# Reading the interface of a minibinder for a single-stranded DNA-binding protein

The target is the single-stranded DNA-binding protein from Ruegeria.

Target sequence: MAGINKVILVGNLGRDPQINEISIGKKVCNLSLATSERWKDRASGEPRSRTLWHSIAVYREDLVRVAEQLQKGAKVYVEGKIQTRSWSDKAGEKRYRTEVVLDGFACNLFKLEREQTNKQERPAESINAGSPKSNVDDWDLTDPPF

Starting minibinder, 65 residues: SSPYPEINVENMIAFLADLLKEKDFEDDKDIIKDIMKSLKENGKLSEKQQEKLEELVEKFIEKLQ

Co-folded model of the target and the binder:
Amino acid sequence: MAGINKVILVGNLGRDPQINEISIGKKVCNLSLATSERWKDRASGEPRSRTLWHSIAVYREDLVRVAEQLQKGAKVYVEGKIQTRSWSDKAGEKRYRTEVVLDGFACNLFKLEREQTNKQERPAESINAGSPKSNVDDWDLTDPPF
Amino acid sequence: SSPYPEINVENMIAFLADLLKEKDFEDDKDIIKDIMKSLKENGKLSEKQQEKLEELVEKFIEKLQ
């Protein structure tokens, strides 16, 4: 593979999952996912927020089963790839749709269970547990213990 | 291309249409319909409509979680 195509999203479903059959025995589950950013306006100091909406297309069968059981408002982790598809509409105009596609081995979907006041940390994120602990100047733990 | 604005609009309209069915948003029906009309006709919102949309999203997350 000549590059990296990875999208990671954490957000809330804006509606219940939409299931469609693509062909006999094959399903797609479409999710509408909202992610929100918050910041302070630099000039006014006022809190601001902006929500972006993402289309998720789930094709891998085991993940379709996970997606089917979700409901609107659910907080989810999504890992997939960005893809743009095209078609011609009834008027003959070319249309495009960009989605995050969950297909193949390098994707994930799961519900985040703890919503109250704290966000659940993803444990498998490679927490840089000393990623290259390259040499750090705080060597003063080099005090010999003896 | 830059398809994100169109995808955002479609998803926002669908979200709002579903909110019209929720009793917790009964008092918000007029503003929801106003926002949906702007999205369908212009593909964008005024700054005030955008702020109102963000309030609806916040309320949605609080009420359905």

Every structure and every effect on binding described here is a computed prediction, not a measurement.

## Helices 1 and 3 against the target's strands

Step 1 changes binder Asn8 to Trp and Glu58 to Asp. Asn8, in helix 1, rests against target Trp53 and hydrogen-bonds to its backbone, while Glu58, in helix 3, forms a salt bridge with target Arg38. The prediction is a large regression from the starting design, which remains the incumbent, the best design so far and the base for the next step. The variant has no reliable bound arrangement. A bulky indole may not fit where the small amide sat, though the shorter acid could also contribute.

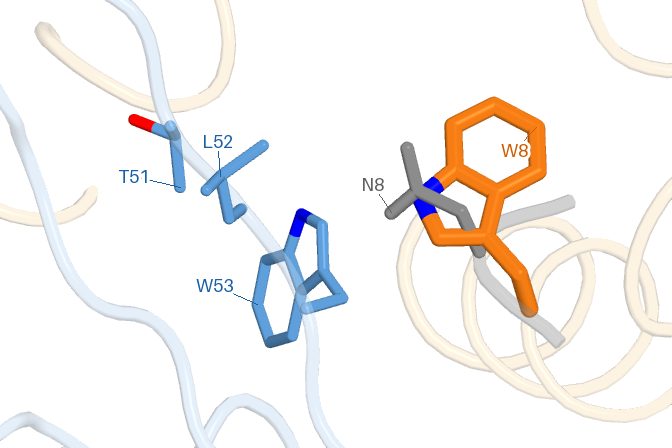
Binder Asn8 to Trp beside target Thr51, Leu52 and Trp53, with the old side chain gray, the new one orange and the target's residues blue. These views use one predicted model apiece and draw its polar contacts as dashes; some don't hold up in repeat predictions, and the text doesn't count them.

Step 2 changes binder Glu10 to Gln in helix 1 and Glu22 to Phe in the following loop. These glutamates form salt bridges with target Arg97 and Lys72, respectively. The predicted outcome for engagement of the target is a large loss, and the incumbent stays. The binder cannot be placed with confidence. Removing two charge pairs is a plausible cause, but their shares cannot be separated.

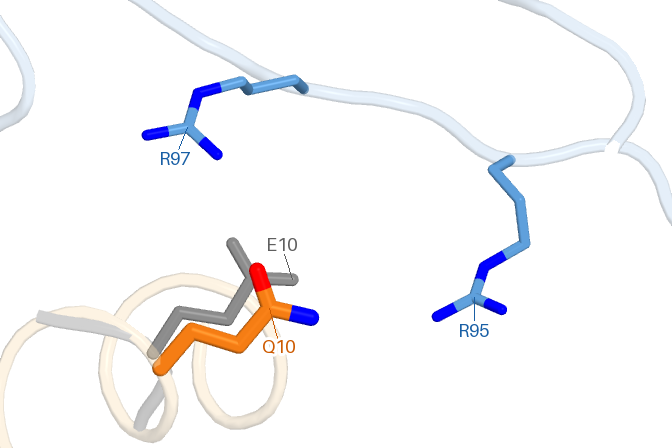
Binder Glu10 to Gln, overlaid on the earlier pose, near target Arg95 and Arg97.

Step 3 changes binder Gln50 to Ala and Phe60 to Tyr, both in helix 3. Gln50 lies against target Arg50, and Phe60 against target Gly14, Lys72 and Gly73. When these substitutions are introduced, the modelled complex is much weaker, so neither is kept. No dependable pose emerges. Glycines let a ring come close to the target backbone, perhaps leaving no room for a hydroxyl, although trimming Gln50 could matter just as much.

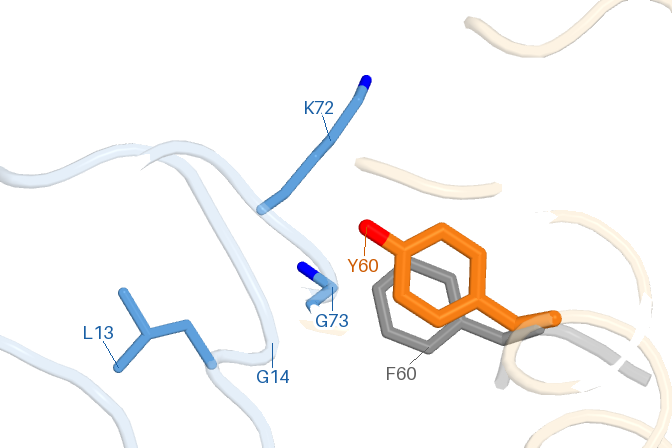
Binder Phe60 to Tyr, overlaid on the earlier pose, near target Gly14, Lys72 and Gly73.

Step 4 changes binder Asn11 to Ala and Gln50 to Ile. Asn11, in helix 1, touches target Trp53 and hydrogen-bonds to target Ser55, while Gln50 meets target Arg50. The computed interface is likely far worse than the incumbent's, and the pair is dropped. The binder's position is again uncertain. Both variants lacking Gln50 fare badly, but each carries a second substitution that could be responsible.

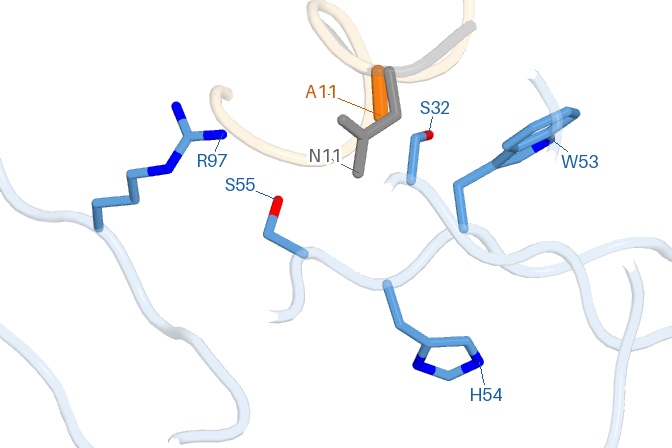
Binder Asn11 to Ala, overlaid on the earlier pose, near target Ser32, Trp53 and Ser55.

## Around target Trp53 and Arg15, and out to helix 2

Step 5 changes binder Asn8 to Gln and Ala14 to Leu, both in helix 1. Asn8 holds the backbone of target Trp53, and Ala14 touches target Arg15. Benchmarked against the incumbent, the variant ranks higher for predicted binding, and both substitutions are carried forward.

Gln8 keeps the contact and hydrogen bond with Trp53 and also reaches target Leu52. Leu14 meets target Val136 as well as Arg15. Elsewhere, binder Glu54 gains a hydrogen bond to target Ser49, and binder Leu64 now touches target Gly73. The two longer side chains probably bury more surface, though neither can be credited alone.

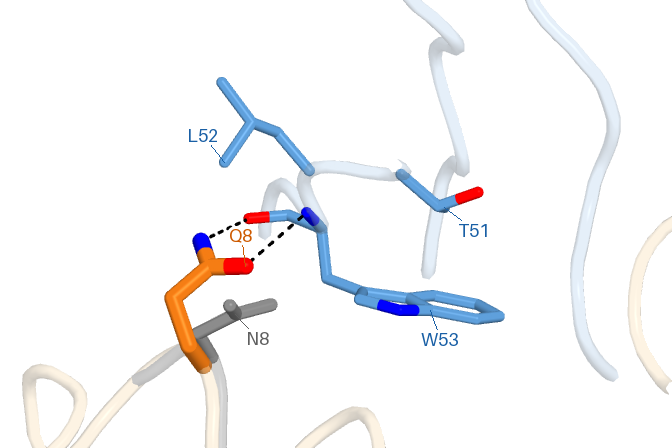
Binder Asn8 to Gln, with the old binder overlaid on the new pose, beside target Thr51, Leu52 and Trp53.

Step 6 changes binder Gln8 to Ala and Asp18 to Tyr. Gln8 engages target Leu52 and Trp53, and Asp18, further along helix 1, forms a salt bridge with target Arg15. In this variant, predicted recognition of the target is far poorer than in the incumbent, which stands. There is no trustworthy pose to inspect, but alanine cannot supply a side-chain hydrogen bond and tyrosine cannot supply the charge.

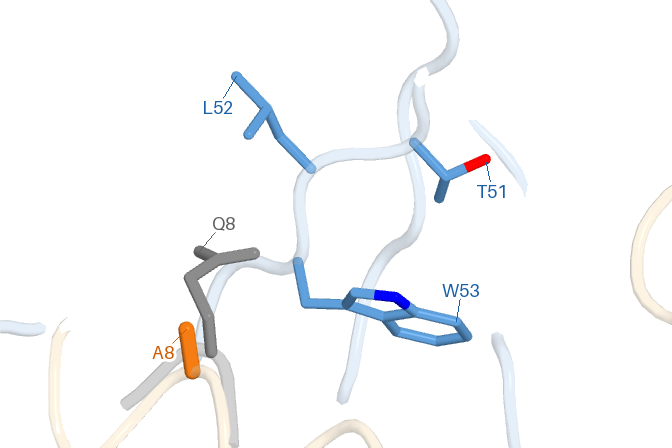
Binder Gln8 to Ala, overlaid on the earlier pose, beside target Thr51, Leu52 and Trp53.

Step 7 changes binder Asp28 to Tyr, at a helix 2 position with no lasting target contact. The prediction is essentially no change from the incumbent, so Asp28 stays. The binder shifts on the target, yet Tyr28 finds no steady partner either, which probably explains why its chemistry matters little.

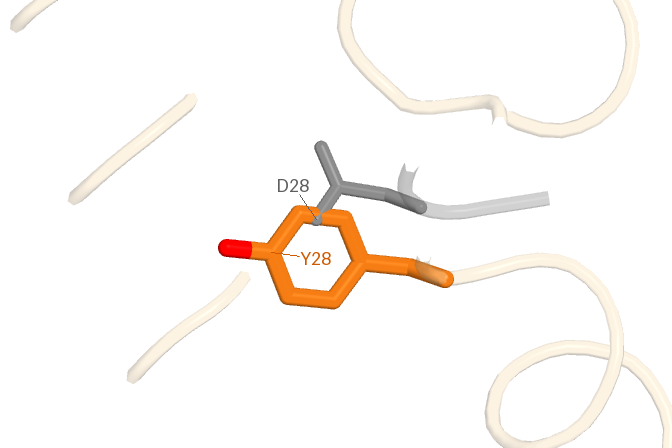
Binder Asp28 to Tyr, with no target residue close enough to be drawn.

Step 8 changes only binder Gln8 to Asp, replacing the amide that lies against target Leu52 and bonds to the target Trp53 backbone. The expected outcome for engagement is a large loss, and Gln8 is retained. Asp8 merely grazes Trp53, and the hydrogen bond from binder Glu54 to target Ser49 disappears. A carboxylate cannot donate a hydrogen bond and is costly to strip of water, which suggests that this site prefers a neutral amide.

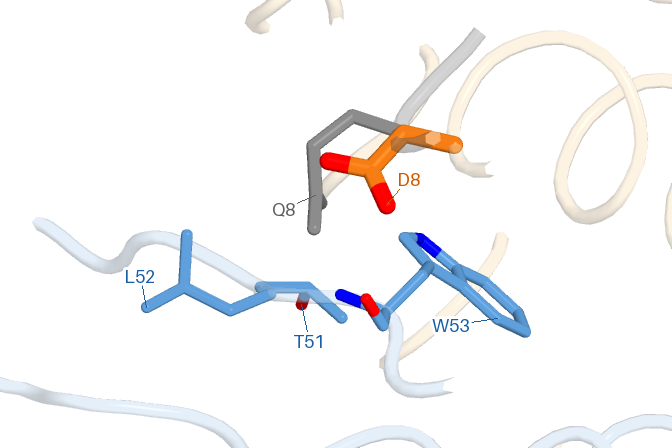
Binder Gln8 to Asp beside target Thr51, Leu52 and Trp53.

Step 9 changes binder Ile7 to Val and Glu55 to Lys. Ile7, in helix 1, rests on target Ser55 and Arg97, whereas binder Glu55, in helix 3, has no steady contact. With both introduced, the complex is predicted to be tighter, and this variant becomes the incumbent. Val7 only brushes target Trp53, Ser55 and Thr98, and Lys55 has no steady partner. The contacts do not explain the gain.

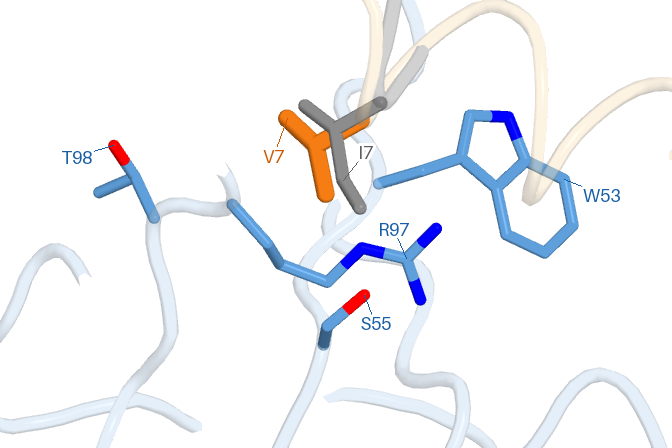
Binder Ile7 to Val near target Trp53, Ser55, Arg97 and Thr98.

## The target loops at Arg15 and Lys72

Step 10 changes binder Glu22 to Pro and Glu51 to Ala. Glu22 pairs with target Lys72, and Glu51, in helix 3, lightly touches target Arg48. The modelled interface is likely far worse than the incumbent's, and both substitutions are discarded. The binder has no well-defined placement. Proline removes a charge and restricts the loop's backbone. As in step 2, suspicion falls on the loss of Glu22, but neither step isolates it.

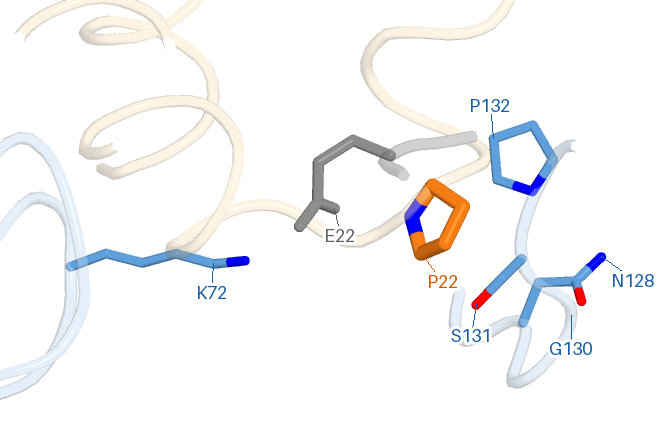
Binder Glu22 to Pro, overlaid on the earlier pose, near target Lys72, Asn128 and Ser131.

Step 11 changes binder Asp18 to Tyr on its own, replacing the salt-bridge partner of target Arg15. Compared with the incumbent, the variant ranks far lower for predicted binding, so Asp18 stays. No reliable complex emerges. This substitution is enough to cause a large loss without its companion from step 6, probably through the missing charge, the added bulk, or both.

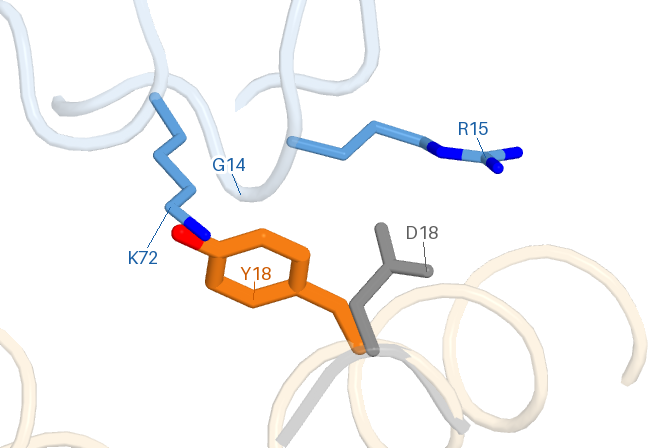
Binder Asp18 to Tyr, overlaid on the earlier pose, near target Gly14, Arg15 and Lys72.

Step 12 changes binder Leu64 to Ala at the end of helix 3, where the leucine now only skims target Lys72 and Gly73. In this variant, computed recognition improves over the incumbent, and Ala64 is carried forward. Its methyl group settles against Gly73, perhaps because a small side chain lets the helix end sit closer. The salt bridge between binder Glu58 and target Arg38 is lost, so that pair appears dispensable.

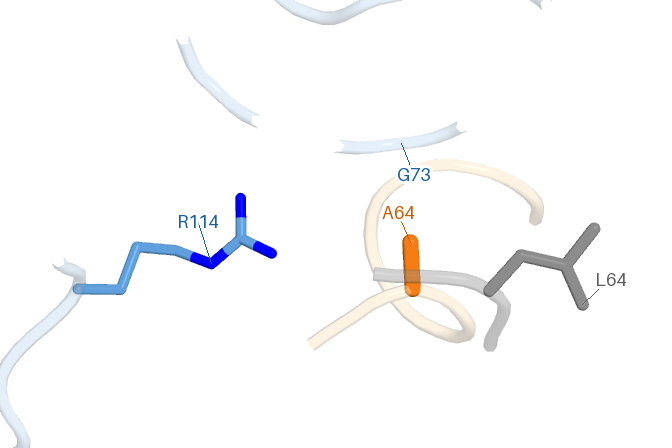
Binder Leu64 to Ala near target Gly73 and Arg114.

## Helix 1 between the target's strands and Trp139

Step 13 changes binder Glu10 to Asn and Ile13 to Glu. Both old residues lie against target Trp139, and Glu10 also pairs with target Arg97. The prediction is about level with the incumbent, which is retained. Asn10 makes only glancing contact with target Thr142 and Asp143, and Glu13 has no steady partner. The Arg97 salt bridge and the Trp139 contacts therefore seem to contribute little, which also points toward Glu22 as the costlier loss in step 2.

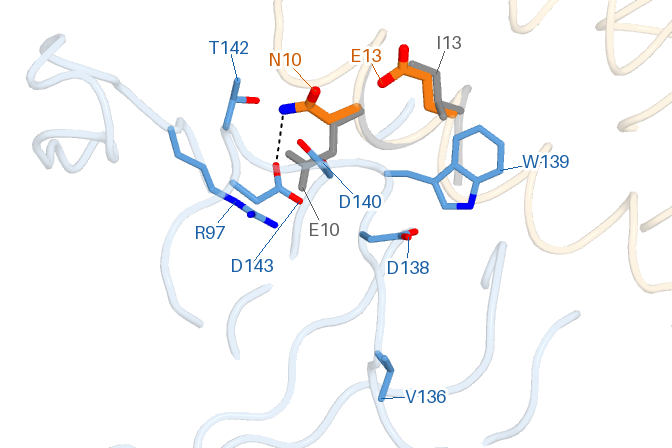
Binder Glu10 to Asn and Ile13 to Glu near target Arg97, Trp139, Thr142 and Asp143.

Step 14 changes binder Asn11 to Leu. In the incumbent, Asn11 hydrogen-bonds to target Ser32 and Ser55 and touches target Trp53. The predicted outcome for engagement is no appreciable change, and Asn11 stays. In a shifted pose, Leu11 lies across target Trp53, His54 and Ser55. Binder Val7 gains contact with target Arg97, while binder Gln8 loses target Leu52. New nonpolar contact may roughly repay the lost hydrogen bonds.

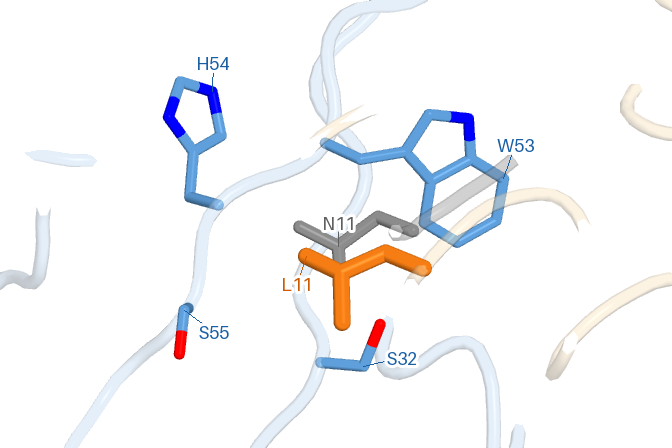
Binder Asn11 to Leu beside target Ser32, Trp53, His54 and Ser55.

Step 15 changes binder Val7 to Tyr, where the valine lightly touches target Trp53, Ser55 and Thr98. When tyrosine is introduced, the modelled complex is weaker, and the incumbent holds. Tyr7 rests on Thr98 and binder Glu58 regains target Arg38, but binder Gln8 parts from target Leu52. The large ring may disturb how helix 1 sits. The missing Leu52 contact is unlikely to be the whole reason, since step 14 tolerates its loss.

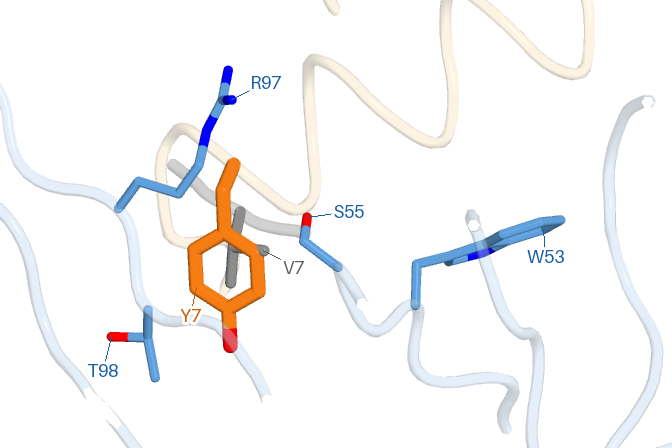
Binder Val7 to Tyr near target Trp53, Ser55, Arg97 and Thr98.

Step 16 changes binder Phe15 to Ile and Ile61 to Leu. Phe15, in helix 1, spans target Gly14 and Trp53, and Ile61, in helix 3, meets target Asn12. Set against the incumbent, the variant ranks far lower for computed binding and is dropped. Both new residues keep those partners, and Ile15 adds target Arg15, but the binder moves and its Phe60 loses target Gly73. Side-chain shape probably matters at one or both sites, since each stays hydrophobic.

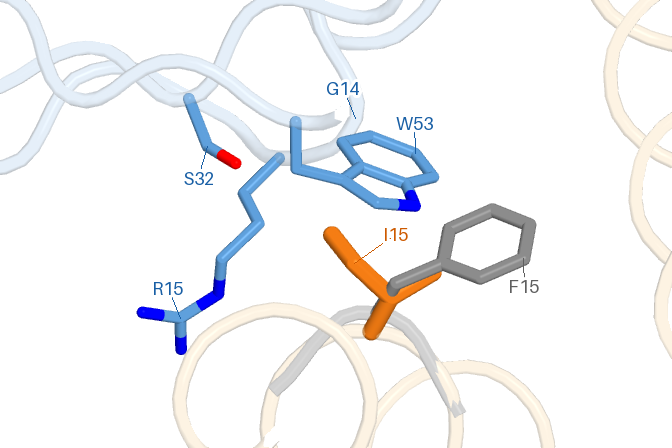
Binder Phe15 to Ile near target Gly14, Arg15, Ser32 and Trp53.

Step 17 changes binder Val7 to Ala and Gln8 to Asn. Val7 brushes target Trp53, Ser55 and Thr98, while Gln8 touches target Leu52 and bonds to the Trp53 backbone. Predicted recognition is poorer than in the incumbent, so neither is kept. Ala7 has no lasting contact, Asn8 touches Trp53 without the hydrogen bond, and binder Glu6 loses its salt bridge to target Arg95. Asparagine does make the backbone bond in the starting design, so its reach may be marginal, though the smaller residue at position 7 could share the blame.

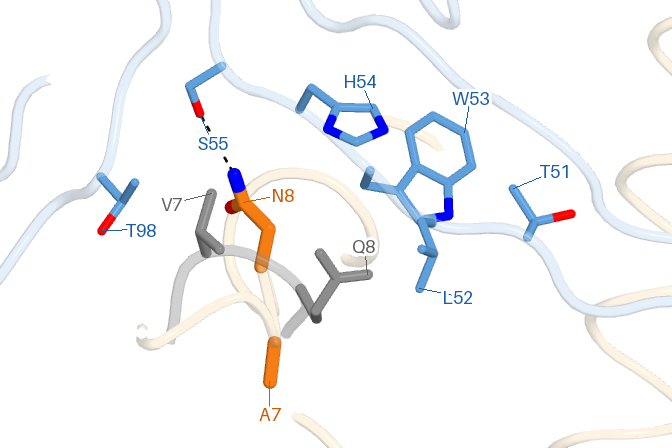
Binder Gln8 to Asn and Val7 to Ala near target Leu52, Trp53, Ser55 and Thr98.

## Helix 3 and the binder's C terminus

Step 18 changes binder Glu54 to Leu and Ile61 to Gln. Glu54 lies along target Ser49, Arg50 and Thr51, hydrogen-bonding to both the backbone and side chain of Thr51. Ile61 touches target Asn12. The predicted interface is likely far worse than that of the incumbent, which stays. No convincing pose is found. Leucine cannot reproduce the glutamate's hydrogen bonds, but making position 61 polar may also cost something.

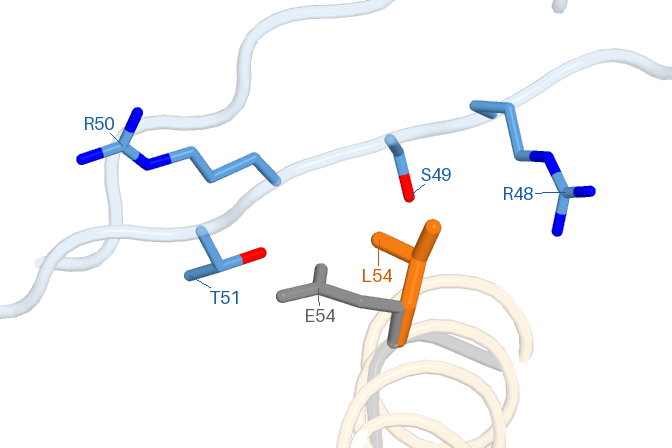
Binder Glu54 to Leu, overlaid on the earlier pose, beside target Arg48, Ser49, Arg50 and Thr51.

Step 19 changes binder Glu54 to His and Gln65 to Trp. Glu54 holds target Thr51, and the terminal Gln65 rests on target Arg114. The prediction is a large regression from the incumbent, and neither is adopted.

His54 still touches target Ser49 and Arg50 and bonds to the Thr51 side chain, but the backbone bond is gone. Trp65 spreads over target Gly73, Ala74, Lys111 and Arg114, and its backbone bonds to Arg114. The pose shifts, with binder Glu58 regaining target Arg38 and binder Ala64 leaving Gly73. The added contacts apparently fail to make up for those displaced, and either substitution could be responsible.

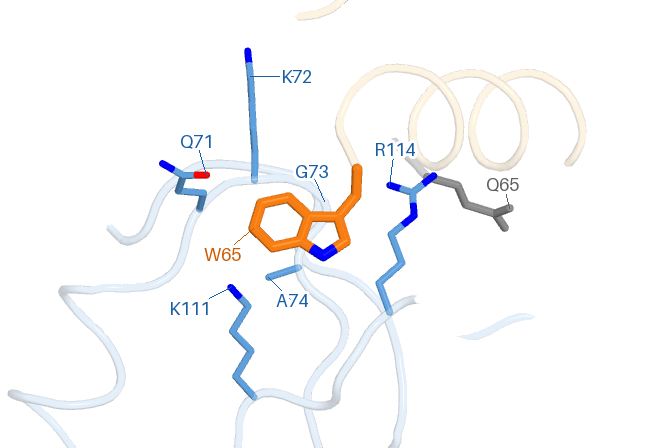
Binder Gln65 to Trp near target Gly73, Ala74, Lys111 and Arg114.

## The whole interface

The best design overall is the incumbent from step 12. It carries Ile7 to Val, Asn8 to Gln, Ala14 to Leu, Glu55 to Lys and Leu64 to Ala. Its predicted binding is far better than that of the starting design, and its interface is modelled with confidence.

Final sequence: SSPYPEVQVENMILFLADLLKEKDFEDDKDIIKDIMKSLKENGKLSEKQQEKLEKLVEKFIEKAQ

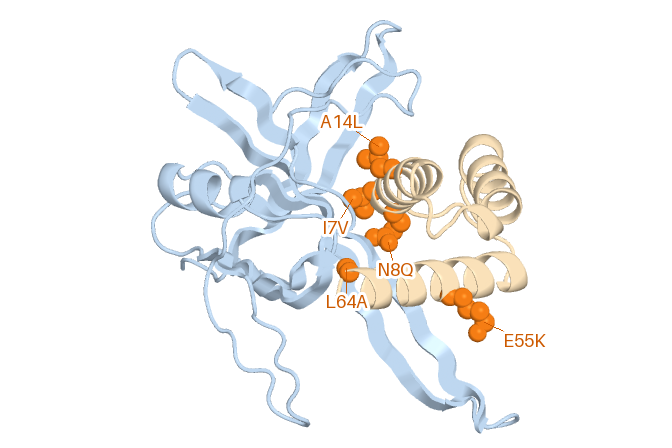
The whole final complex, with the target pale blue, the binder pale orange and the side chains that differ from the start as orange spheres.

On binder helix 1, the predictions favor a neutral amide at position 8, best represented by glutamine, to bond to the target Trp53 backbone, and aspartate at 18 to pair with target Arg15. Single substitutions support both. Binder Met12 and Phe15 add hydrophobic contact with Trp53, and Leu14 covers target Arg15 and Val136, though their separate contributions are unknown. Binder position 11 accepts asparagine or leucine, and positions 10, 13 and 28 appear tolerant.

Further along the binder, the predictions favor a small residue at 64 against target Gly73. With less certainty, because the evidence comes from paired substitutions, they favor keeping Glu22 opposite target Lys72, Glu54 bonded to target Thr51, Phe60 over the target's glycines, Ile61 at target Asn12, and glutamine at 50. They argue against an acid at binder position 8, against tyrosine at 7 or 18, and against giving up hydrogen bonds to the target's backbone, even when other contacts are gained.